Minibinder mutations against a pRiA4b Orf3-like domain protein, and what each one does at the interface

The target is the plasmid pRiA4b Orf3-like domain-containing protein from Bacteroidota, and the binder is a 71-residue minibinder. The site poses a mixed chemical problem. Part of it is an exposed strand that a binder can extend by pairing its own backbone alongside. Next to that lie greasy patches of aliphatic and aromatic side chains, with both acidic and basic residues scattered around them. A good binder has to satisfy all of these at once.

Every structure and every effect given here is computed, not measured: these are plausible predictions from a structural model, and none has been tested.

Target sequence: MPLWTLKGHTPKALGIKVFKKNDGAPYATPDHSSKKTRKNKQPSSDKASIYQLRIQLQDVEPPIWRCILVPSDIELEDLNKVIQTSMGWTNSHLHEFSNGKNAYVPSWELEDDLCDPGNSIAYEGLCLHQFLKRKNDLLRYEYDYGDSWEHLVVLEDIQPHRDGVILPVCIDGARHCPPEDCGGAFAYMNMLNVLKKPKHPEYKHIKSWLGGPFDAEAFDLYEVNDLLQQPNFGLLEWED
Starting binder sequence: MKRILEMDIDNKKRTITFIAEDEEGIEEIVLKRVNPGQLVMHVGLKTDFVDKVNIYQNENGEPVVEVFLLD

Predicted starting complex, target first:
Amino acid sequence: MPLWTLKGHTPKALGIKVFKKNDGAPYATPDHSSKKTRKNKQPSSDKASIYQLRIQLQDVEPPIWRCILVPSDIELEDLNKVIQTSMGWTNSHLHEFSNGKNAYVPSWELEDDLCDPGNSIAYEGLCLHQFLKRKNDLLRYEYDYGDSWEHLVVLEDIQPHRDGVILPVCIDGARHCPPEDCGGAFAYMNMLNVLKKPKHPEYKHIKSWLGGPFDAEAFDLYEVNDLLQQPNFGLLEWED
Amino acid sequence: MKRILEMDIDNKKRTITFIAEDEEGIEEIVLKRVNPGQLVMHVGLKTDFVDKVNIYQNENGEPVVEVFLLD
Repeated sequence: MPLWTLKGHTPKALGIKVFKKNDGAPYATPDHSSKKTRKNKQPSSDKASIYQLRIQLQDVEPPIWRCILVPSDIELEDLNKVIQTSMGWTNSHLHEFSNGKNAYVPSWELEDDLCDPGNSIAYEGLCLHQFLKRKNDLLRYEYDYGDSWEHLVVLEDIQPHRDGVILPVCIDGARHCPPEDCGGAFAYMNMLNVLKKPKHPEYKHIKSWLGGPFDAEAFDLYEVNDLLQQPNFGLLEWED
Repeated sequence: MKRILEMDIDNKKRTITFIAEDEEGIEEIVLKRVNPGQLVMHVGLKTDFVDKVNIYQNENGEPVVEVFLLD
């Protein structure tokens, strides 16, 4: 929509009003619609709340981040997949969540001795609200123990359950995730620096390794959300 | 009602951004389409689901944007 401002004229005022469903209409209230919801029982807290999460990749500047809405009872197994798809990762490496005391990993990582057994706990059946309870609580997420992609998962806000909304959903974000296997945050930052200098001795090698154009600023919210609505959150199933 | 000082439409991001003013100050309001048929409204860190948006002229012929939230 075009802006209202016109040269040589006094612009007309433009206003915005925000209405909540239960604020009452701007008209007289019809008696028929004022009938009770018939919910004078216990609070409806048995339905999952909506958690607003900020997921921020560490050690990369400017920040690579996502903001997503998930049910508070999302299992950690599914949260891993939502993070993977939202960031643009491929779920092709090991991962863990951490609350500072313990690492929470898939049971097969423990069974196959692929993690530190001293502080690692199988996470099957564990839900996010067991780890994040109040605004600003955080959980650490590491993807690829070789490249060590560390993320913070921060609970930014909590909303009550709402019918008719699509979850999970990405609501904001910035920048492309680093390419898989690029060597971690330091190597990635060096790669970005080289890509700014077409005459750099490593420029051609890095362009060849990437296999095509790479835009570090690219982020397509709609594409992420399309994938999040697919089976397995749009991730490929990995076979042994 | 908040007075709109600036409005910016970004078709690639599917957003309309308002800079709006009332007695309490100036704030940024962002309407964003996140899925087919699903709009959200950002004000700072707060995100609300949007039911519908109406645009009309008031009795003085001034345009008004009405945002109806799900709640």

In the starting model, binder residues V65, V67 and L69 pair backbone to backbone with the target strand around G15, K17 and F19, while K2 and I4 pair with I16 and L14. Across the sheet, binder V34 sits against target V169 and I171, and binder K32 faces target D172. This starting design is the first baseline. Each design below is compared with the baseline of the moment, and a mutation is carried forward only where the text says so.

1. The first design is V34I, in strand 3 of the binder. Predicted affinity decreases, so the baseline stays as it is. V34 packs on target V169 and I171, and its backbone hydrogen-bonds to N225. I34 keeps all of that and adds L221. Nearby, however, N35 loses its contacts with I166 and Q229, and Q38 loses its hydrogen bond to the backbone of I166. The likely reason is size: the extra carbon may be more than this spot can take without disturbing its neighbors.

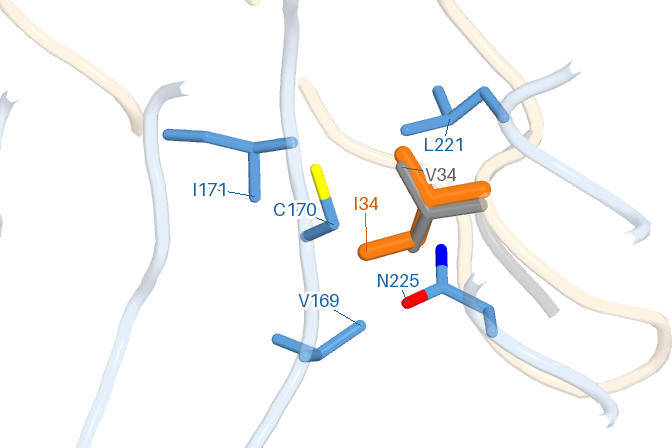
Close-up of V34I in orange over the old side chain in gray, with target residues V169, I171, L221 and N225 in blue. In every panel, a dashed line is a polar contact in that particular model; the discussion ignores those that don't recur across predictions.

2. Next comes K32R, also in strand 3. Predicted affinity is essentially unchanged, and the baseline keeps K32. The lysine forms a salt bridge with target D172, hydrogen-bonds to the backbone of I171 and packs on L221. The arginine does all three as well. Since both side chains carry a positive charge, an acidic partner probably accepts either one.

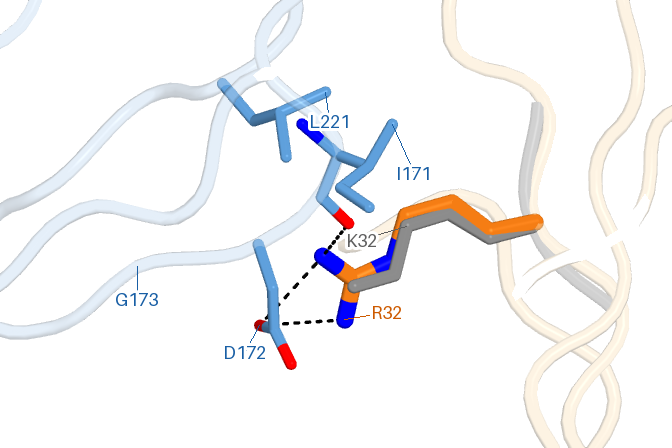
Close-up of K32R with target residues I171, D172 and L221.

3. This design carries R14M, in strand 2. The model sees no real difference in predicted affinity, and R14 is retained. R14 packs on target Y222, and M14 does the same without the charge. No salt bridge is modelled for R14, so the charge presumably contributes little here, and a long side chain lying against the aromatic ring is enough.

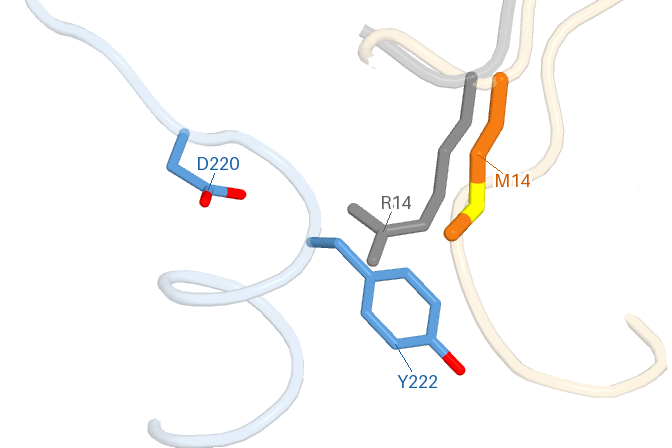
Close-up of R14M with target residues D220 and Y222.

4. Here the mutation is G37E, in the loop between strands 3 and 4. Predicted affinity increases, and E37 becomes part of the new baseline. Glycine has no side chain to offer and makes no steady contact with the target, whereas E37 packs on I166. V34 also picks up L221, but N35 loses I166 and Q229, and F49 loses I50. The gain may come from filling a gap that glycine leaves open, though the mixed changes nearby do not settle it.

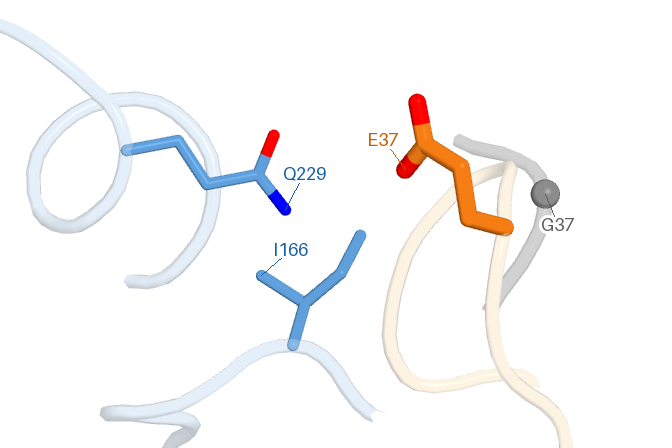
Close-up of G37E with target residues I166 and Q229.

5. E66D shortens an acidic side chain in strand 7. Predicted affinity stays about level, and the baseline keeps E66. The glutamate packs on target K17 and F19; the aspartate reaches only F19. Elsewhere, K46 gains a salt bridge with target D157, while Y56 loses its hydrogen bond to K17. Charge is preserved and only reach is lost, which probably explains why so little changes.

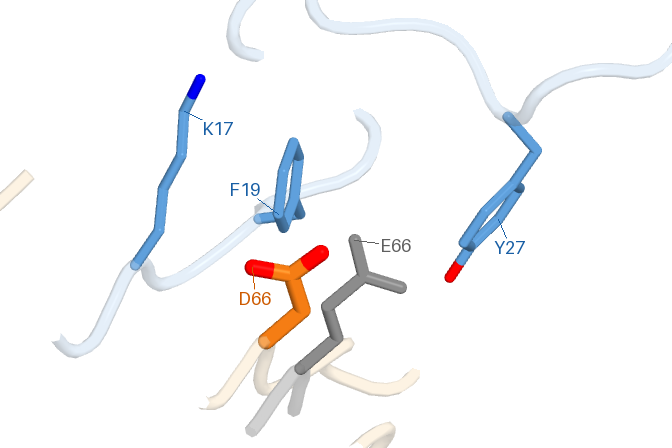
Close-up of E66D with target residues K17, F19 and Y27.

6. Two mutations arrive together, K32R + H42R, on neighboring strands. Predicted affinity increases, and both are carried into the new baseline. R32 keeps its salt bridge with target D172 and its packing on L221, but gives up the hydrogen bond to the backbone of I171. H42 also had a hydrogen bond to that backbone; R42 loses it, still packs on I171, and gains a salt bridge with D172. A second positive charge beside an acidic residue is the probable benefit. K32R alone was neutral on an earlier baseline, which points toward H42R, but H42R is never tried by itself.

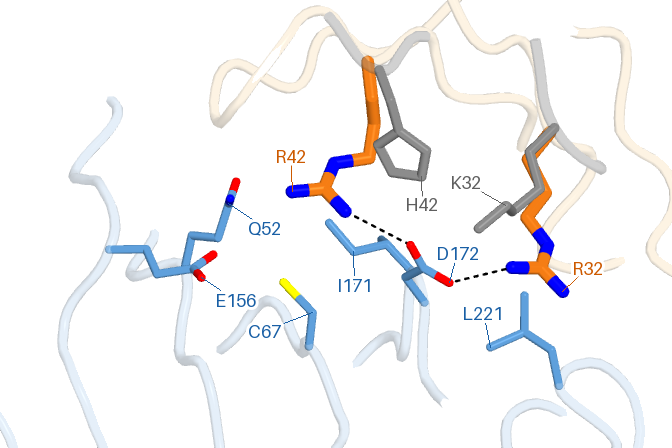
Close-up of K32R and H42R with target residues E156, I171, D172 and L221.

7. T47H places an aromatic ring in strand 5. Predicted affinity decreases, and T47 remains in the baseline. T47 hydrogen-bonds to target Q52, packs on I171, and uses its backbone to bond Q159. H47 keeps these and adds packing on L69 and Q159, while R33 loses its contact with Y222. The contact list therefore does not explain the drop; the ring may simply be too bulky for a place that suits a small side chain.

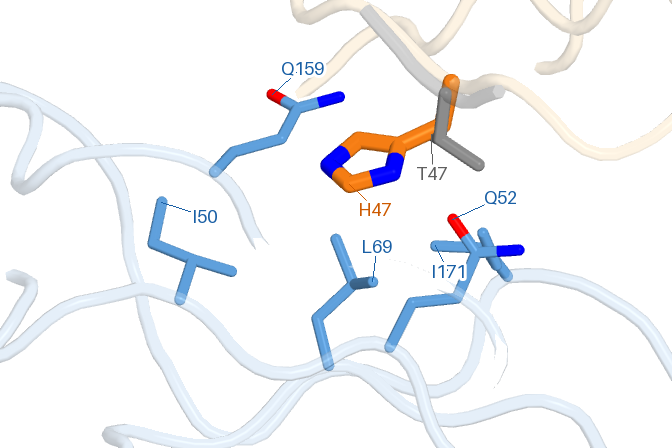
Close-up of T47H with target residues I50, Q52, L69, Q159 and I171.

8. In L45K, a loop leucine becomes a lysine. Predicted affinity barely moves, so L45 stays. The position's hydrogen bond to target Q52 comes from the binder backbone, and it survives the change. K45 also packs on target E156, while F68 loses Y27. Because the main interaction here does not depend on the side chain, tolerance is unsurprising.

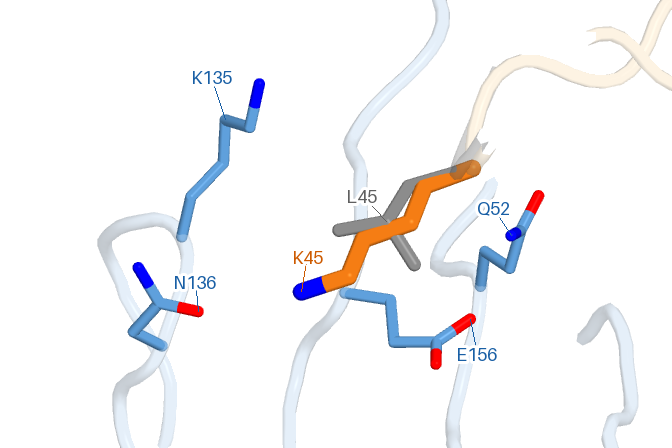
Close-up of L45K with target residues Q52, K135 and E156.

9. V34L + I55G changes strand 3 and strand 6 at once. Predicted affinity decreases sharply, and neither mutation is kept. In the baseline, V34 packs on target V169, I171 and L221, while I55 makes only light contact with L3. For the double mutant the model cannot settle on a reliable bound arrangement, so there are no new contacts to interpret. The larger side chain at position 34 is a reasonable suspect, given the result with isoleucine, but the pair is not separated.

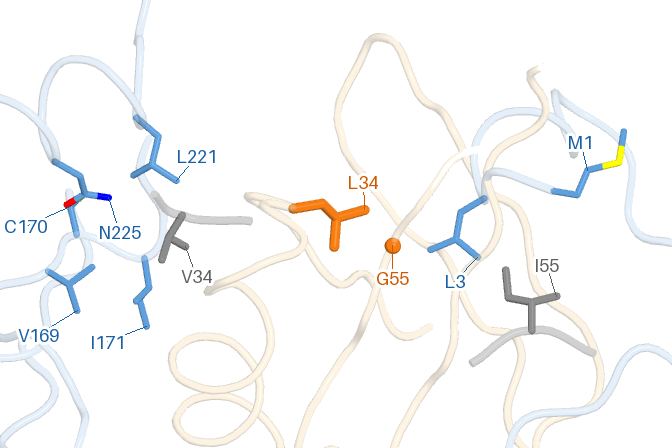
Close-up of V34L and I55G, with the variant laid onto the earlier design's pose, near target residues L3, V169, I171, L221 and N225.

10. L31V + L39I swaps aliphatic residues in strands 3 and 4. Predicted affinity holds steady, and the baseline is unchanged. Neither position makes steady contact with the target before or after. Small shifts appear elsewhere: E37 hydrogen-bonds to Q229 and V40 packs on I171, but V67 loses V18. Both swaps keep the side chains greasy, which likely spares the binder's own packing.

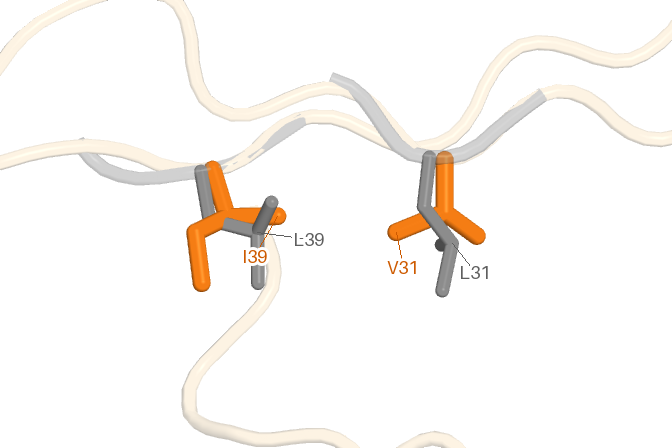
Close-up of L31V and L39I, with no target residue close enough to be drawn.

11. The next pair is N35D + F68I, in strands 3 and 7. Taken together they leave predicted affinity about where it was, and neither is adopted. N35 only grazes the target, whereas D35 hydrogen-bonds to Q229. F68 packs on target F19 and Y27; I68 loses both and rests on K21 instead. Binder D51 also forms a salt bridge with K21, and Y56 hydrogen-bonds to K17. The new polar contacts may be offsetting the lost aromatic ones.

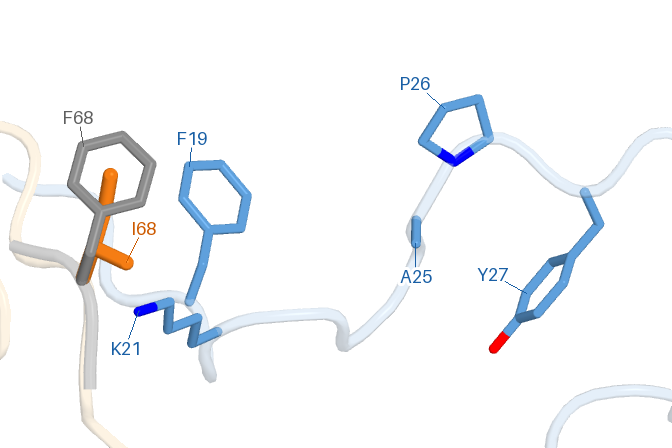
Close-up of F68I with target residues F19, K21, A25 and Y27.

12. V34S + F68Y returns to position 34, this time with a small polar residue. Predicted affinity decreases by a large margin, and the baseline keeps V34 and F68. S34 retains the backbone hydrogen bond to N225 but loses its packing on V169, I171 and L221. Y68 still packs on F19, exchanging Y27 for A25, and E37 loses I166. Serine is probably too small and too polar for this greasy patch, though F68Y could share the blame.

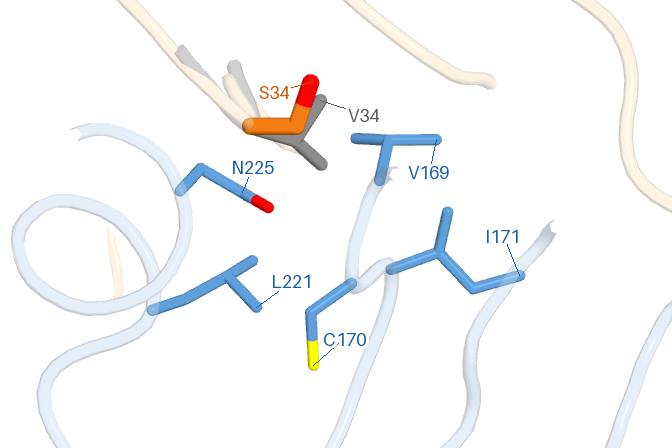
Close-up of V34S with target residues V169, I171, L221 and N225.

13. With P63T, a proline in strand 7 is replaced. The predicted affinity is nearly identical, and P63 stays. The proline packs on target P11 and L14 and pairs through its backbone with G15. T63 loses the packing but keeps the pairing. E62 gains K12, while V64, F68 and L69 each lose a neighbor. Backbone pairing probably matters more here than the side chain does.

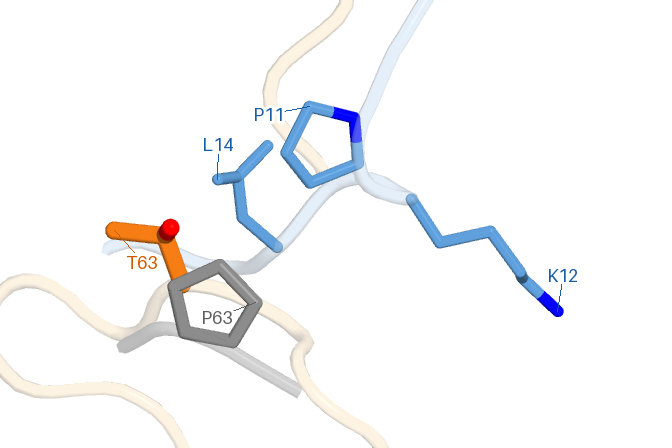
Close-up of P63T with target residues P11, K12 and L14.

14. L39I is now tried without a partner. Predicted affinity shows no meaningful change, and L39 remains. The residue makes no steady contact with the target in either form. V40 gains I171, while V67 loses V18 and L69 loses F19. One aliphatic side chain replacing another of equal size, away from the target, would be expected to do little.

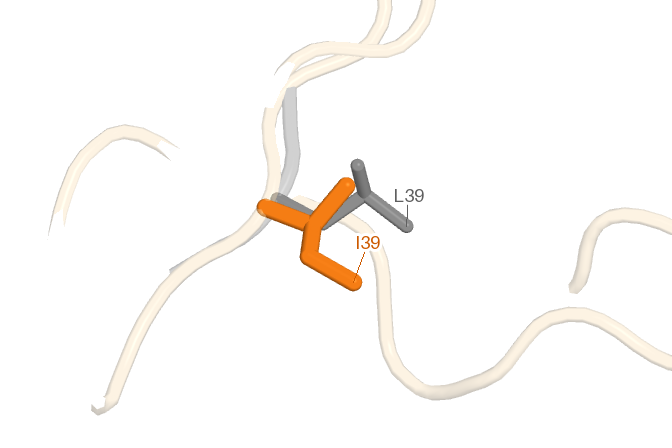
Close-up of L39I, with no target residue close enough to be drawn.

15. I4Y + F68L alters strands 1 and 7. Predicted affinity decreases severely, and the baseline is kept. I4 pairs through its backbone with target L14 and packs on L14, G15 and I16; F68 packs on F19 and Y27. With both changed, no trustworthy bound model emerges, so the new contacts cannot be read. Another aliphatic residue at position 68 was tolerated in F68I, alongside N35D, so the bulky ring at position 4 is the likelier problem, but this is unproven.

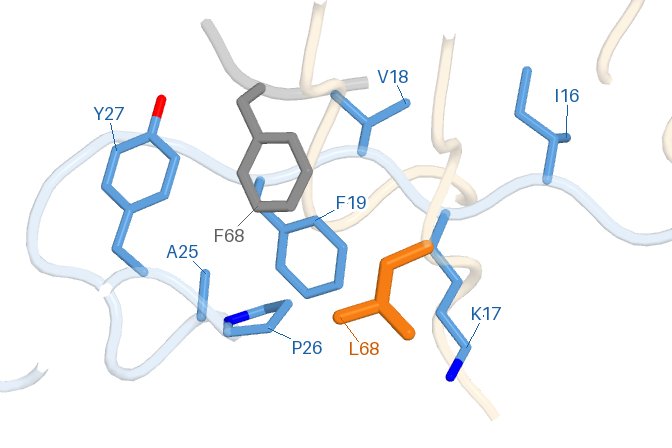
Close-up of F68L, with the variant laid onto the earlier design's pose, near target residues F19, A25 and Y27.

16. L45K + V67I revisits the loop lysine and adds a carbon in strand 7. Predicted affinity is much the same, and neither mutation is carried forward. K45 keeps the backbone hydrogen bond to Q52, this time without touching E156. I67 matches V67, packing on target I16 and V18 and pairing with K17 and F19. K46 now sits near target K135, a like charge. Position 67 evidently has room for a slightly larger aliphatic group in the model.

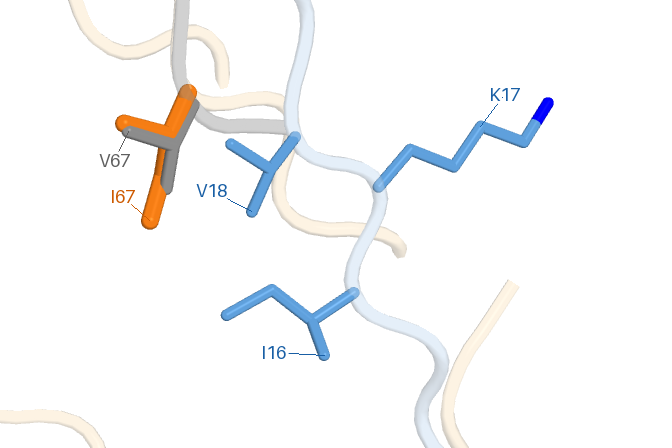
Close-up of V67I with target residues I16, K17 and V18.

17. P63I puts an aliphatic residue where threonine was tried. Predicted affinity again stays flat, and P63 is retained. I63 loses target P11 but still packs on L14, keeps its backbone pairing with G15 and adds pairing with A13. The backbone of N60 also bonds to K12. As with threonine, preserved pairing probably accounts for the tolerance.

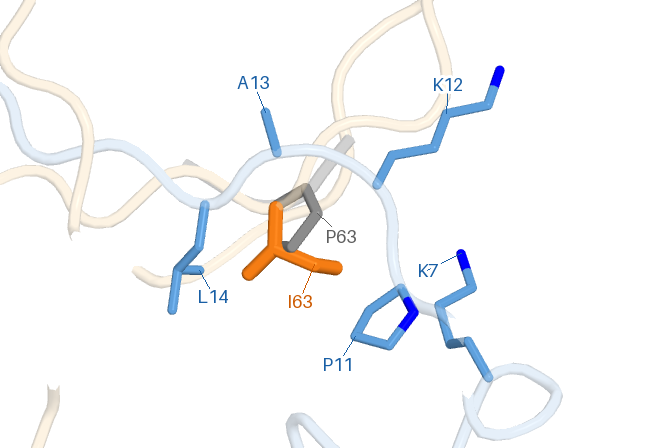
Close-up of P63I with target residues P11, K12, A13 and L14.

18. I29L moves a branch point within strand 3. There is little to separate it from the baseline in predicted affinity, and I29 stays. I29 packs on target I16; L29 makes only faint contact with I16 and V18. Meanwhile R42 gains a salt bridge with E156. That added charge pairing may make up for the looser greasy contact.

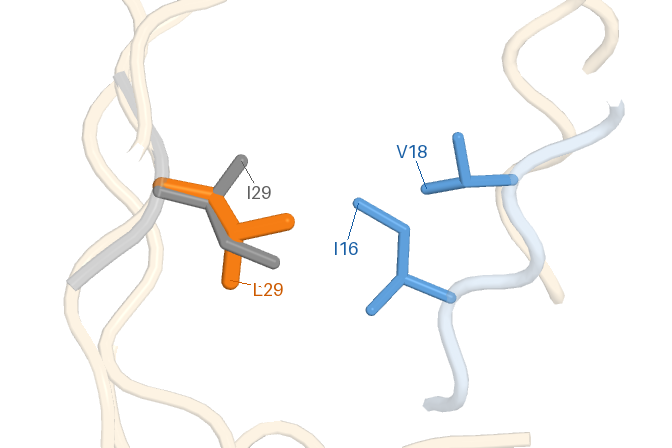
Close-up of I29L with target residues I16 and V18.

The best design overall is therefore the starting sequence plus G37E, K32R and H42R. Compared with the start, its predicted affinity increases by a large margin.

Final binder sequence: MKRILEMDIDNKKRTITFIAEDEEGIEEIVLRRVNPEQLVMRVGLKTDFVDKVNIYQNENGEPVVEVFLLD

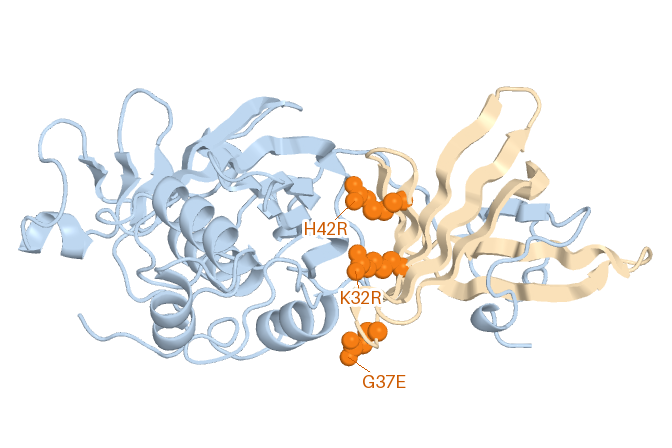
The whole final complex, with the target in pale blue, the binder in pale orange, and the side chains that differ from the start as orange spheres.

What this target wants from a binder, as far as the predictions go, is a paired strand edge, a compact greasy contact and well-placed positive charge. Along the edge, binder positions 63, 65, 67 and 69 pair with the target strand from G15 to F19. Positions 63 and 67 tolerate different side chains while that pairing holds. I4 supports the same edge, and the predictions favor leaving it aliphatic, since the only design with tyrosine there fares very badly, albeit alongside F68L.

Position 34 is the most demanding. It faces V169, I171 and L221, and valine is favored: isoleucine lowers predicted affinity by itself, while leucine and serine appear only in pairs that fail badly. Position 47 favors a small residue such as threonine over histidine.

Near D172, the predictions favor arginine at both 32 and 42, with the caveat that H42R is never isolated. At position 37, glutamate against I166 is preferred to glycine. Conservative changes at 14, 29, 39, 45 and 66 matter little, so they are poor places to look for large gains. Above all, avoid oversized or polar side chains at position 34, and be wary of bulky rings at positions 4 and 47.